# Nanobody design against a BrnT family toxin

The target is a bacterial toxin of the BrnT family.

Target sequence: MKIIWDESKRQSNIVRHGLDFAQAHMVFAGSTFTFEDTRMDYGEQRFVTIGLLDGVVVIVHTESTDEIRIISMRKATKNEQRLYFKNLYG

Starting nanobody, numbered sequentially along the chain: DVQLVESGGGLVQPGGSLRLSCAASGFTFSLGNMGWFRQAPGKEREFIGAIKLSNGSLYYAVSEKGRFTISRDNSKNTLYLQMNSLRPEDTAVYYCAASRDRRLRRLREEDVDYWGQGTLVTVSS

The predicted pose of the binder on its target:
């Protein structure tokens, strides 16, 4: 699985959220909860992945068989944390 | 050398709930992912969601809109599909599926190595 991103978006995500796309591989290597993002018509299929880095994080991305493109990465809200633990640990 | 057997299908009223089970037997250590598909009459088989057996990661198709939950029993080789708020359009044969590919996050039909026989779910008043 190859993880890619737009470098300018990586830099802005660090400024806005304090999270670096370069660490996303650690999130995807762990226990995740992924579903399609239907909040908008993005012109492409996008996904939301909830997983762990230091705490619970939320990644918006595209995904093909061999490639994930990171769009944004932020800390999870309390509701998203509950969703993560409920679905994975139960 | 792996067998998947679904159970729990049946007739249910709209708004009702069902829990499907998939018992896996045989050489189950070879499996990387398990998941659920369904096929409505006259339609192509549709992916519902999958679980990665190594770490419990979950991947859901959008069409369920949070009504369906995949889980497993760690002490049994059993996968579950909890279906809530059922609608007539959920009427289909539901299939358990598994792949040996440990790298997959999701389960596409072409990646499936083992299929169950299917269990019929009918949602009707």

Every structure and binding effect described here is a computational prediction, not a measurement.

Step 1. The binder receives L58F/R105N/R106H/R108S. In CDR2, L58 pairs its backbone with target T32 and T34 and rests against F33, N87 and L88. In CDR3, R105 contacts target F28, T34 and E63, R106 grazes target S64 and T65, and R108 hydrogen-bonds to target T65. The prediction is a large regression from the starting design, which remains the running best. The variant has no reliable pose, and the loss cannot be assigned to any one mutation.

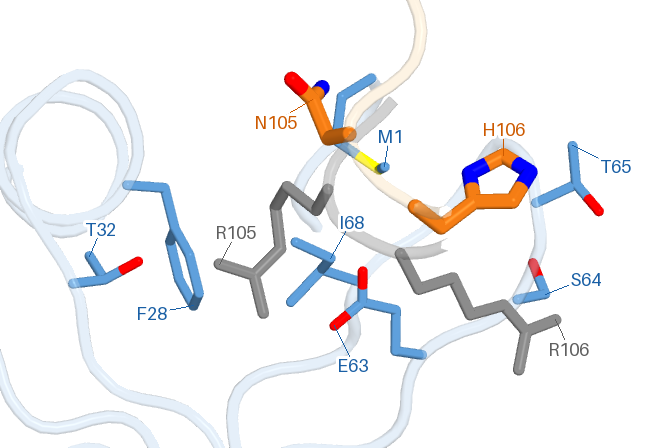
R105N and R106H overlaid on the earlier pose near target F28, E63, S64 and T65, with old side chains gray, new ones orange and target residues blue. The close-ups each come from a single predicted structure, whose polar contacts are dashed; the discussion ignores those that don't recur across predictions.

Step 2. R108Y/E110S replaces the arginine bonded to target T65 and a CDR3 glutamate with no lasting target contact. The computed verdict is stabilizing for binding, and both mutations carry forward. Y108 lies against target T65 and hydrogen-bonds to its backbone, while binder Y59 gains contact with target E63. S110 stays off the interface, so the ring's packing is the likelier cause, although the step does not separate the two.

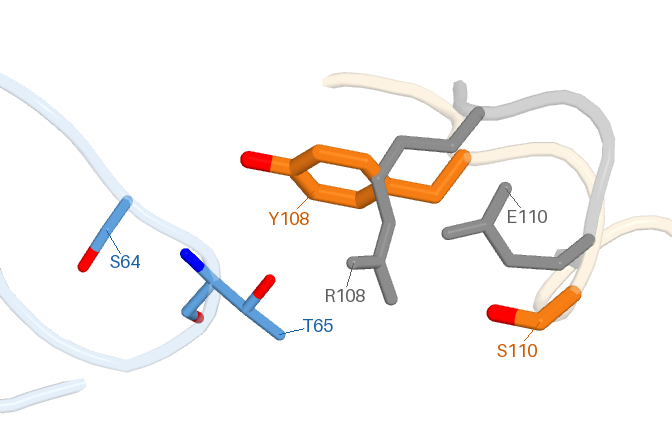
R108Y/E110S with target S64 and T65.

Step 3. N33V changes a binder CDR1 residue that makes no steady contact with the target. The variant is predicted to bind more avidly than the running best and takes its place. V33 makes no steady contact either, but binder Y108 gains a hydrogen bond to the backbone of target S64, and binder N55 loses its backbone bond to target S31. The benefit is presumably indirect, perhaps through the positioning of the binding loops.

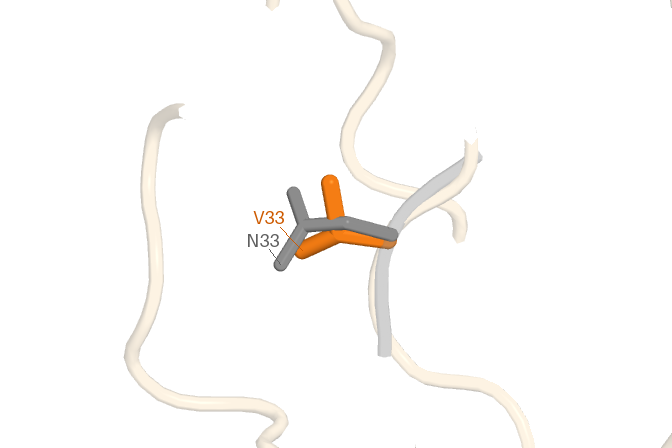
N33V in the binder, with no target residue close enough to draw.

Step 4. Y108R restores arginine where the tyrosine lies against target S64 and T65 and bonds to both backbones. Predicted affinity falls sharply, and Y108 stays. R108 only brushes T65, and hydrogen bonds gained from binder N55 and S57 to target S31 and T32 do not compensate. This target loop seems to suit a flat ring better than a flexible, charged chain.

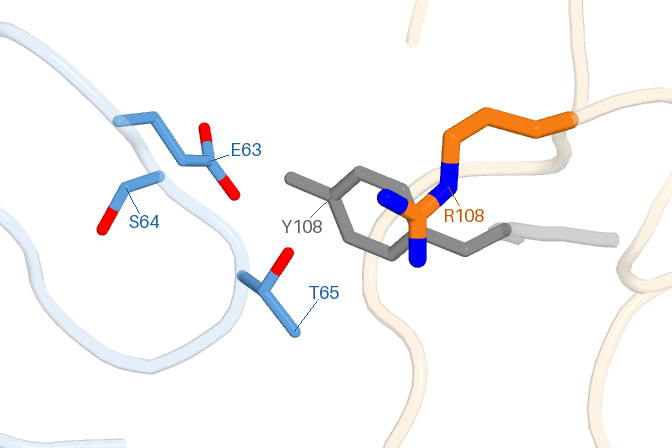
Y108R beside target E63, S64 and T65.

Step 5. R105V replaces an arginine that leans on target F28, hydrogen-bonds to T34 and forms a salt bridge with E63. The modelled result is a severe regression from the running best, with no dependable placement on the target. Valine is short and uncharged, so it probably can neither span this site nor satisfy its polar groups.

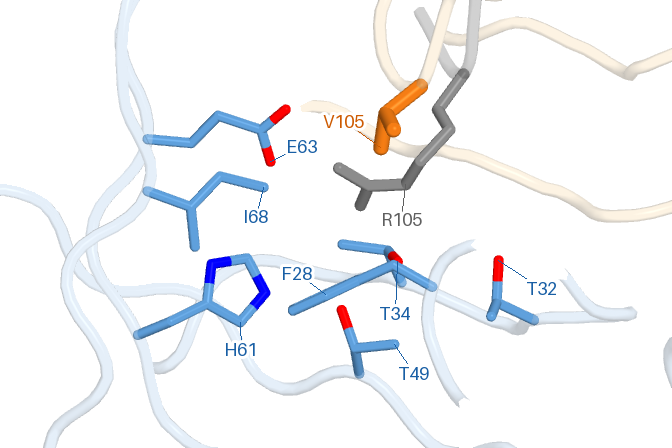
R105V overlaid on the earlier pose near target F28, T34 and E63.

Step 6. D113N removes a negative charge from a CDR3 position with no persistent target contact. The computed verdict is about neutral for binding, and the mutation is not kept. N113 also stays off the interface, which suggests that this charge matters little.

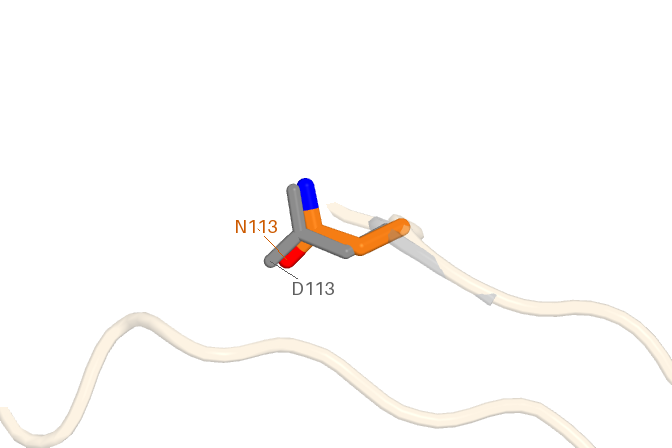
D113N in the binder, with no target residue close enough to draw.

Step 7. S57M/Y59N alters two CDR2 residues. S57 sits against target T32 and hydrogen-bonds to the backbones of G30 and T32, while Y59 covers target T34, F47 and E63 and hydrogen-bonds to E63. The variant is expected to bind far less avidly than the running best, and no clear pose emerges. Crowding by methionine, loss of the ring, or both could be responsible.

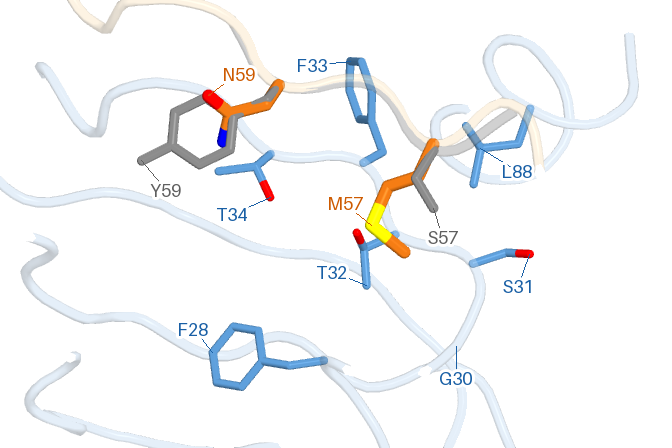
S57M/Y59N overlaid on the earlier pose near target G30, T32 and T34.

Step 8. N55P/S57G/L58Q/Y59F rewrites much of CDR2. N55 hydrogen-bonds to the backbone of target G30 and touches S31, and the other three residues run along the target strand from T32 to T34. Predicted affinity drops steeply, and the complex cannot be modelled with confidence. Proline restricts the backbone and glycine loosens it, which may upset the strand pairing, but the individual effects are unresolved.

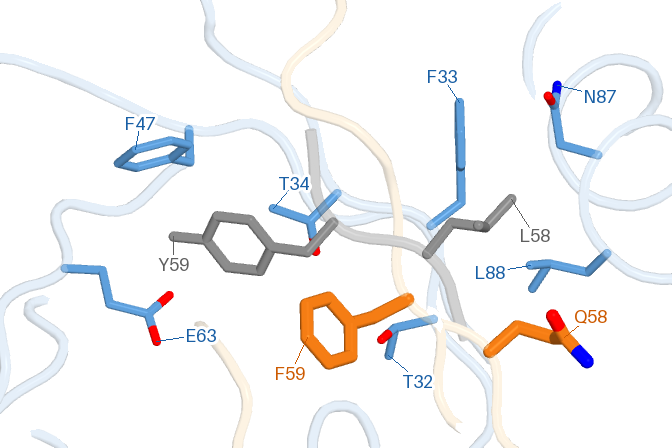
L58Q and Y59F overlaid on the earlier pose near target F33, T34, F47, E63 and L88.

Step 9. R105M substitutes for the arginine that links target F28, T34 and E63. The prediction is a major setback relative to the running best, with no trustworthy pose. Methionine keeps much of arginine's length and flexibility, so reach alone appears insufficient without the charged, hydrogen-bonding tip.

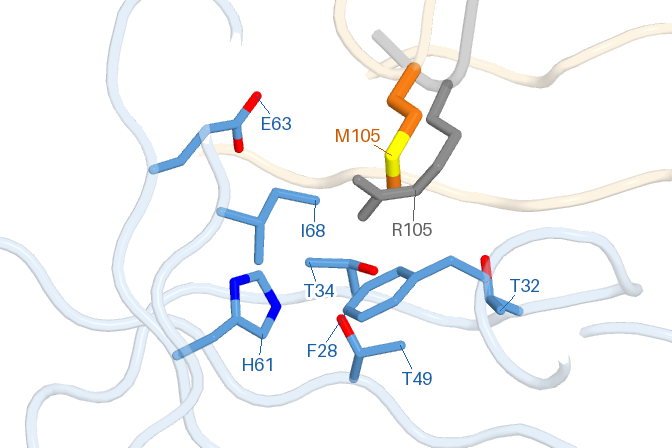
R105M among target F28, T34, T49 and E63.

Step 10. G56T/Y59F/R105V/Y108F spans CDR2 and CDR3. G56 skims target L88, Y59 and R105 both engage target T34 and E63, and Y108 holds target S64 and T65. The computed verdict is strongly destabilizing for binding, and the binder's placement is uncertain. R105V is damaging alone in step 5 and could account for this, so little can be inferred about the other mutations.

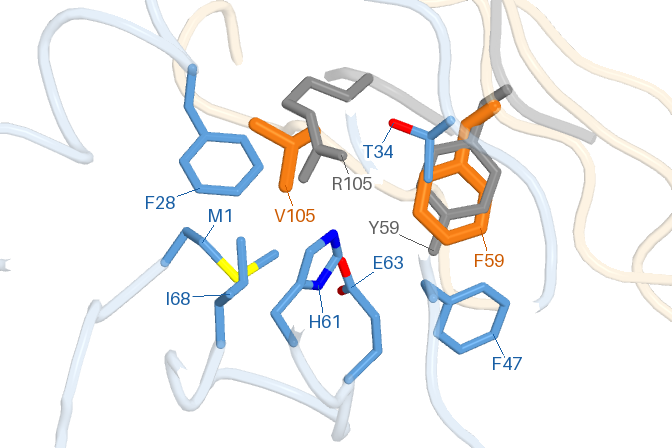
R105V and Y59F near target F28, T34, F47 and E63.

Step 11. N55Y/R105I replaces the asparagine beside target G30 and S31 and the arginine paired with target E63. The variant is predicted to bind much less avidly than the running best and lacks a reliable pose. Like valine and methionine, isoleucine cannot form the salt bridge, which is a plausible cause. The share due to N55Y is unknown.

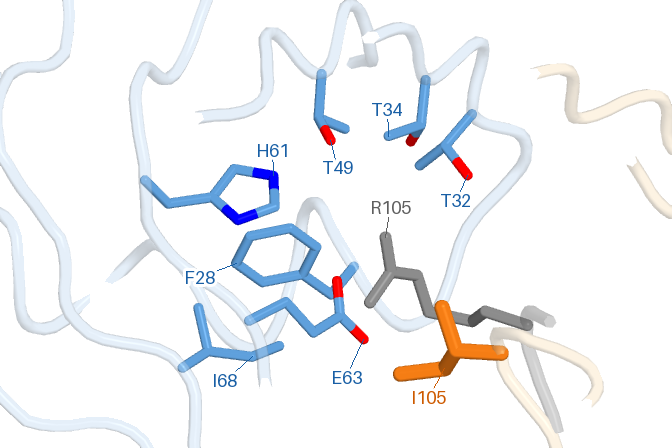
R105I overlaid on the earlier pose near target F28, T34 and E63.

Step 12. S57T adds a methyl group to the serine that bonds to the backbones of target G30 and T32. Modelled affinity falls a long way, and no convincing complex results. Because threonine retains a hydroxyl, the likely problem is shape: a branched side chain may not fit so close to the target backbone.

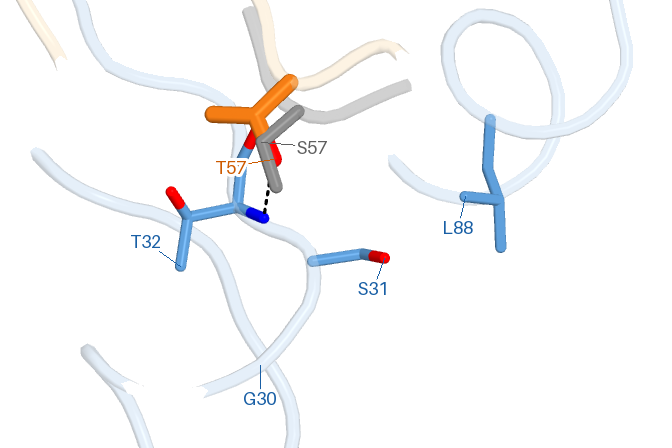
S57T beside target G30, S31, T32 and L88.

Step 13. S57N/Y108L changes the serine tucked against target T32 and the tyrosine on target S64 and T65. The computed result is a large regression from the running best, with the binding geometry left unresolved. Asparagine may be too large for the serine's place, and leucine gives up both ring and hydroxyl. Either could contribute.

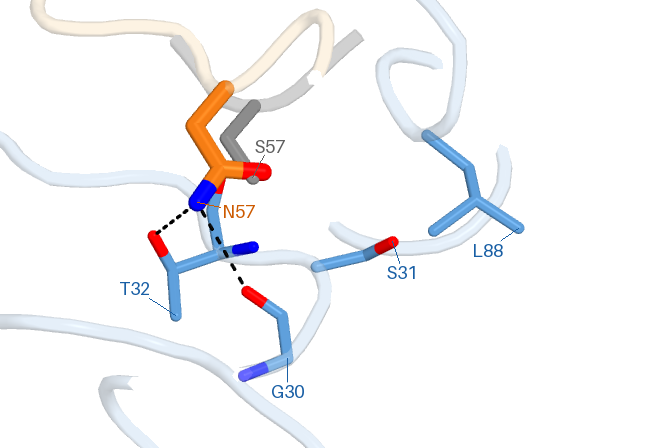
S57N beside target G30, S31, T32 and L88.

Step 14. Y59L replaces the tyrosine that lies across target T34 and F47 and hydrogen-bonds to E63. The predicted verdict is heavily destabilizing for binding, and no firm pose is found. Hydrophobicity alone seems inadequate here, although the step does not show whether the ring or its hydroxyl matters more.

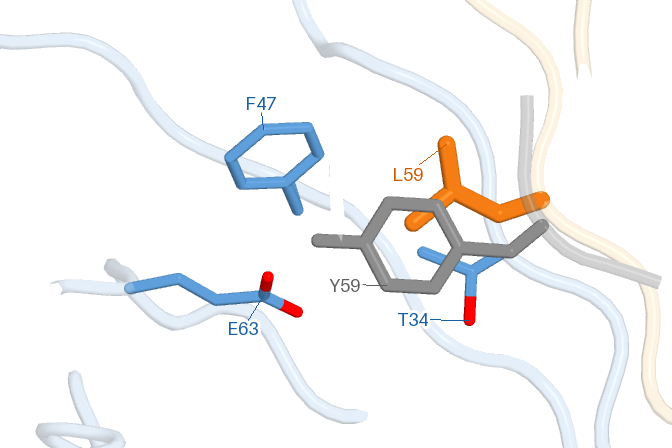
Y59L with target T34, F47 and E63.

Step 15. R105F puts a ring in place of the arginine touching target F28, T34 and E63. The variant is expected to bind far more weakly than the running best and cannot be placed with confidence. A ring could in principle pack with target F28, but it offers no hydrogen bond or charge to T34 and E63, which again suggests that the polar contacts are needed.

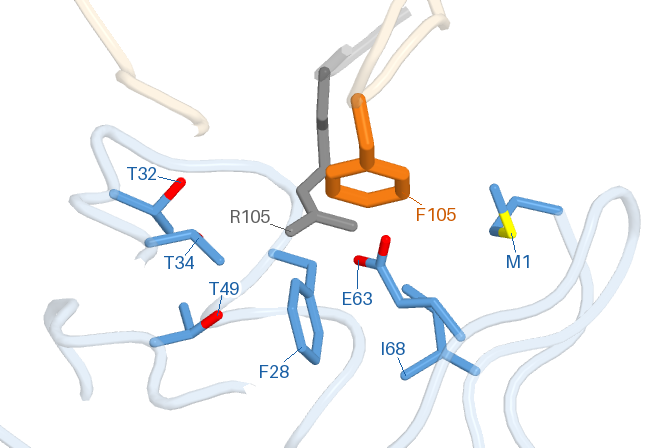
R105F among target F28, T34, T49 and E63.

Step 16. R103E/L104A/Y108F/D111N falls entirely in CDR3. Of the old residues, only Y108 steadily contacts the target, through packing and hydrogen bonds at S64 and T65. Predicted affinity rises, and all four mutations carry forward. F108 keeps the packing without the hydrogen bonds, and the other three stay off the interface. Binder R105 gains a hydrogen bond to target T49, while binder N55 stops resting on target S31. The hydroxyl at 108 therefore looks dispensable in this setting. The gain may reflect a shift in loop shape or charge, but no single mutation can be credited.

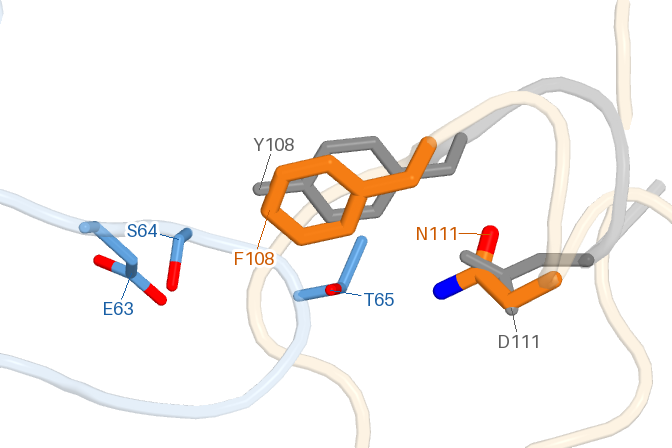
Y108F and D111N with target E63, S64 and T65.

Step 17. F108L exchanges the ring on target S64 and T65 for a branched aliphatic chain. The prediction is a steep decline from the running best. L108 reaches only T65, and binder R105 loses its bond to target T49, although binder N55 regains a backbone bond to target S31. A broad ring probably covers this loop better and may also help position R105.

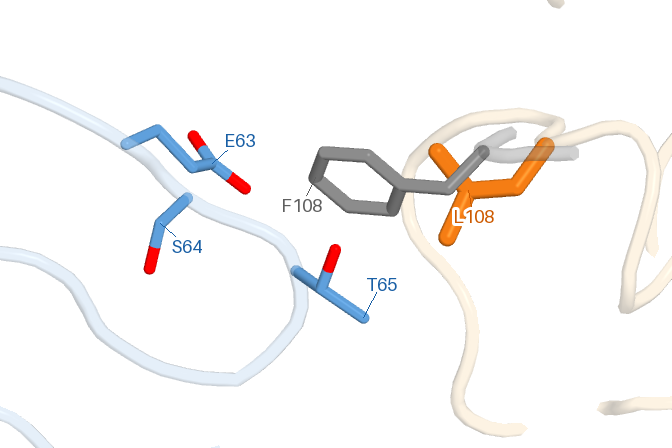
F108L beside target E63, S64 and T65.

Step 18. S57N/Y59W enlarges both the serine bonded to the backbone of target T32 and the tyrosine over target T34, F47 and E63. The computed verdict is severely destabilizing for binding, with no credible pose. The added bulk may prevent the strands from pairing, but tryptophan's effect cannot be separated from asparagine's.

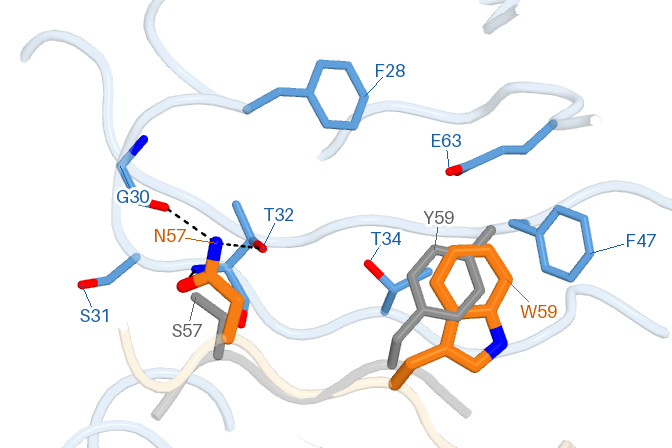
S57N/Y59W near target G30, T32, T34, F47 and E63.

Step 19. L31I/V33N/N55G/F108R changes two CDR1 residues without steady target contacts, the asparagine bonded to target G30, and the ring on target S64 and T65. The variant is predicted to bind far less avidly than the running best. Binder I31 and N33 remain off the interface, G55 makes a backbone bond to target S31, and R108 touches and hydrogen-bonds to target T65. Binder Y60 loses its backbone pairing with target E36, and binder R105 its bond to target T49. Undoing N33V and removing the ring are both likely contributors, given steps 3, 4 and 17.

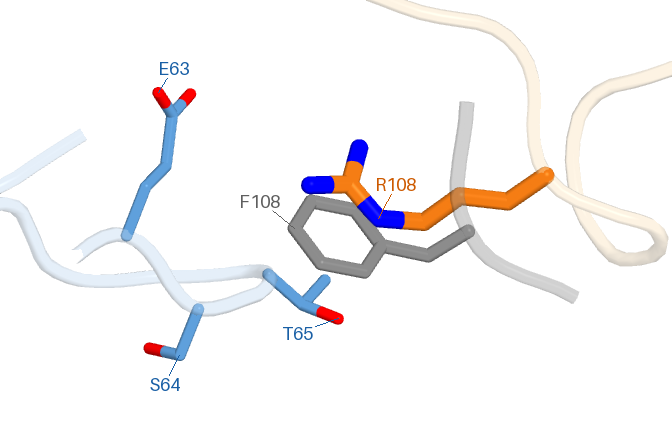
F108R beside target E63, S64 and T65.

The best design overall comes from step 16. It carries N33V/R103E/L104A/R108F/E110S/D111N, has a confidently modelled interface, and is predicted to bind far better than the start.

Final sequence: DVQLVESGGGLVQPGGSLRLSCAASGFTFSLGVMGWFRQAPGKEREFIGAIKLSNGSLYYAVSEKGRFTISRDNSKNTLYLQMNSLRPEDTAVYYCAASRDREARRLFESNVDYWGQGTLVTVSS

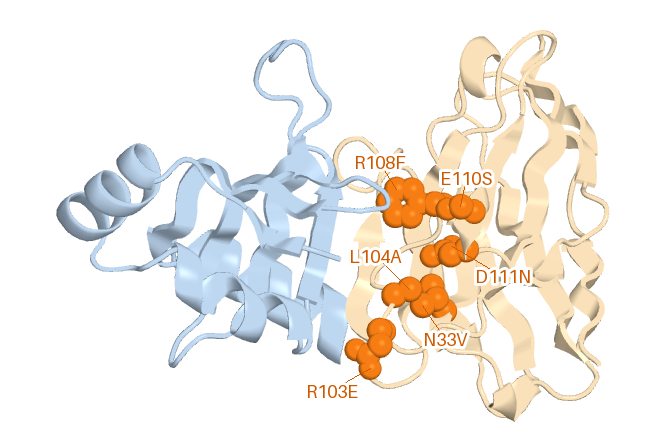
The final complex, with the target pale blue, the binder pale orange and the side chains that differ from the start as orange spheres.

Against this target, the predictions favor a binder that pairs with the strand from T32 to E36. The backbones of binder L58 and Y60 make that pairing, while their side chains cover target F33, F35 and L88. Alongside them, binder position 57 favors a small serine, with even threonine poorly tolerated. Position 59 favors tyrosine, which lies over target T34 and F47 and bonds to E63. Binder N55 and L58 are changed only in combination, so their own side-chain requirements remain uncertain.

In CDR3, the predictions favor arginine at 105, which rests on target F28, hydrogen-bonds to T34 and T49, and pairs with the charge of E63. Position 108 favors an aromatic ring, phenylalanine or tyrosine, against target S64 and T65. Valine at binder position 33 helps without a steady target contact. The changes to avoid are extra bulk at 57, leucine at 59, hydrophobic replacements at 105, and arginine or leucine at 108.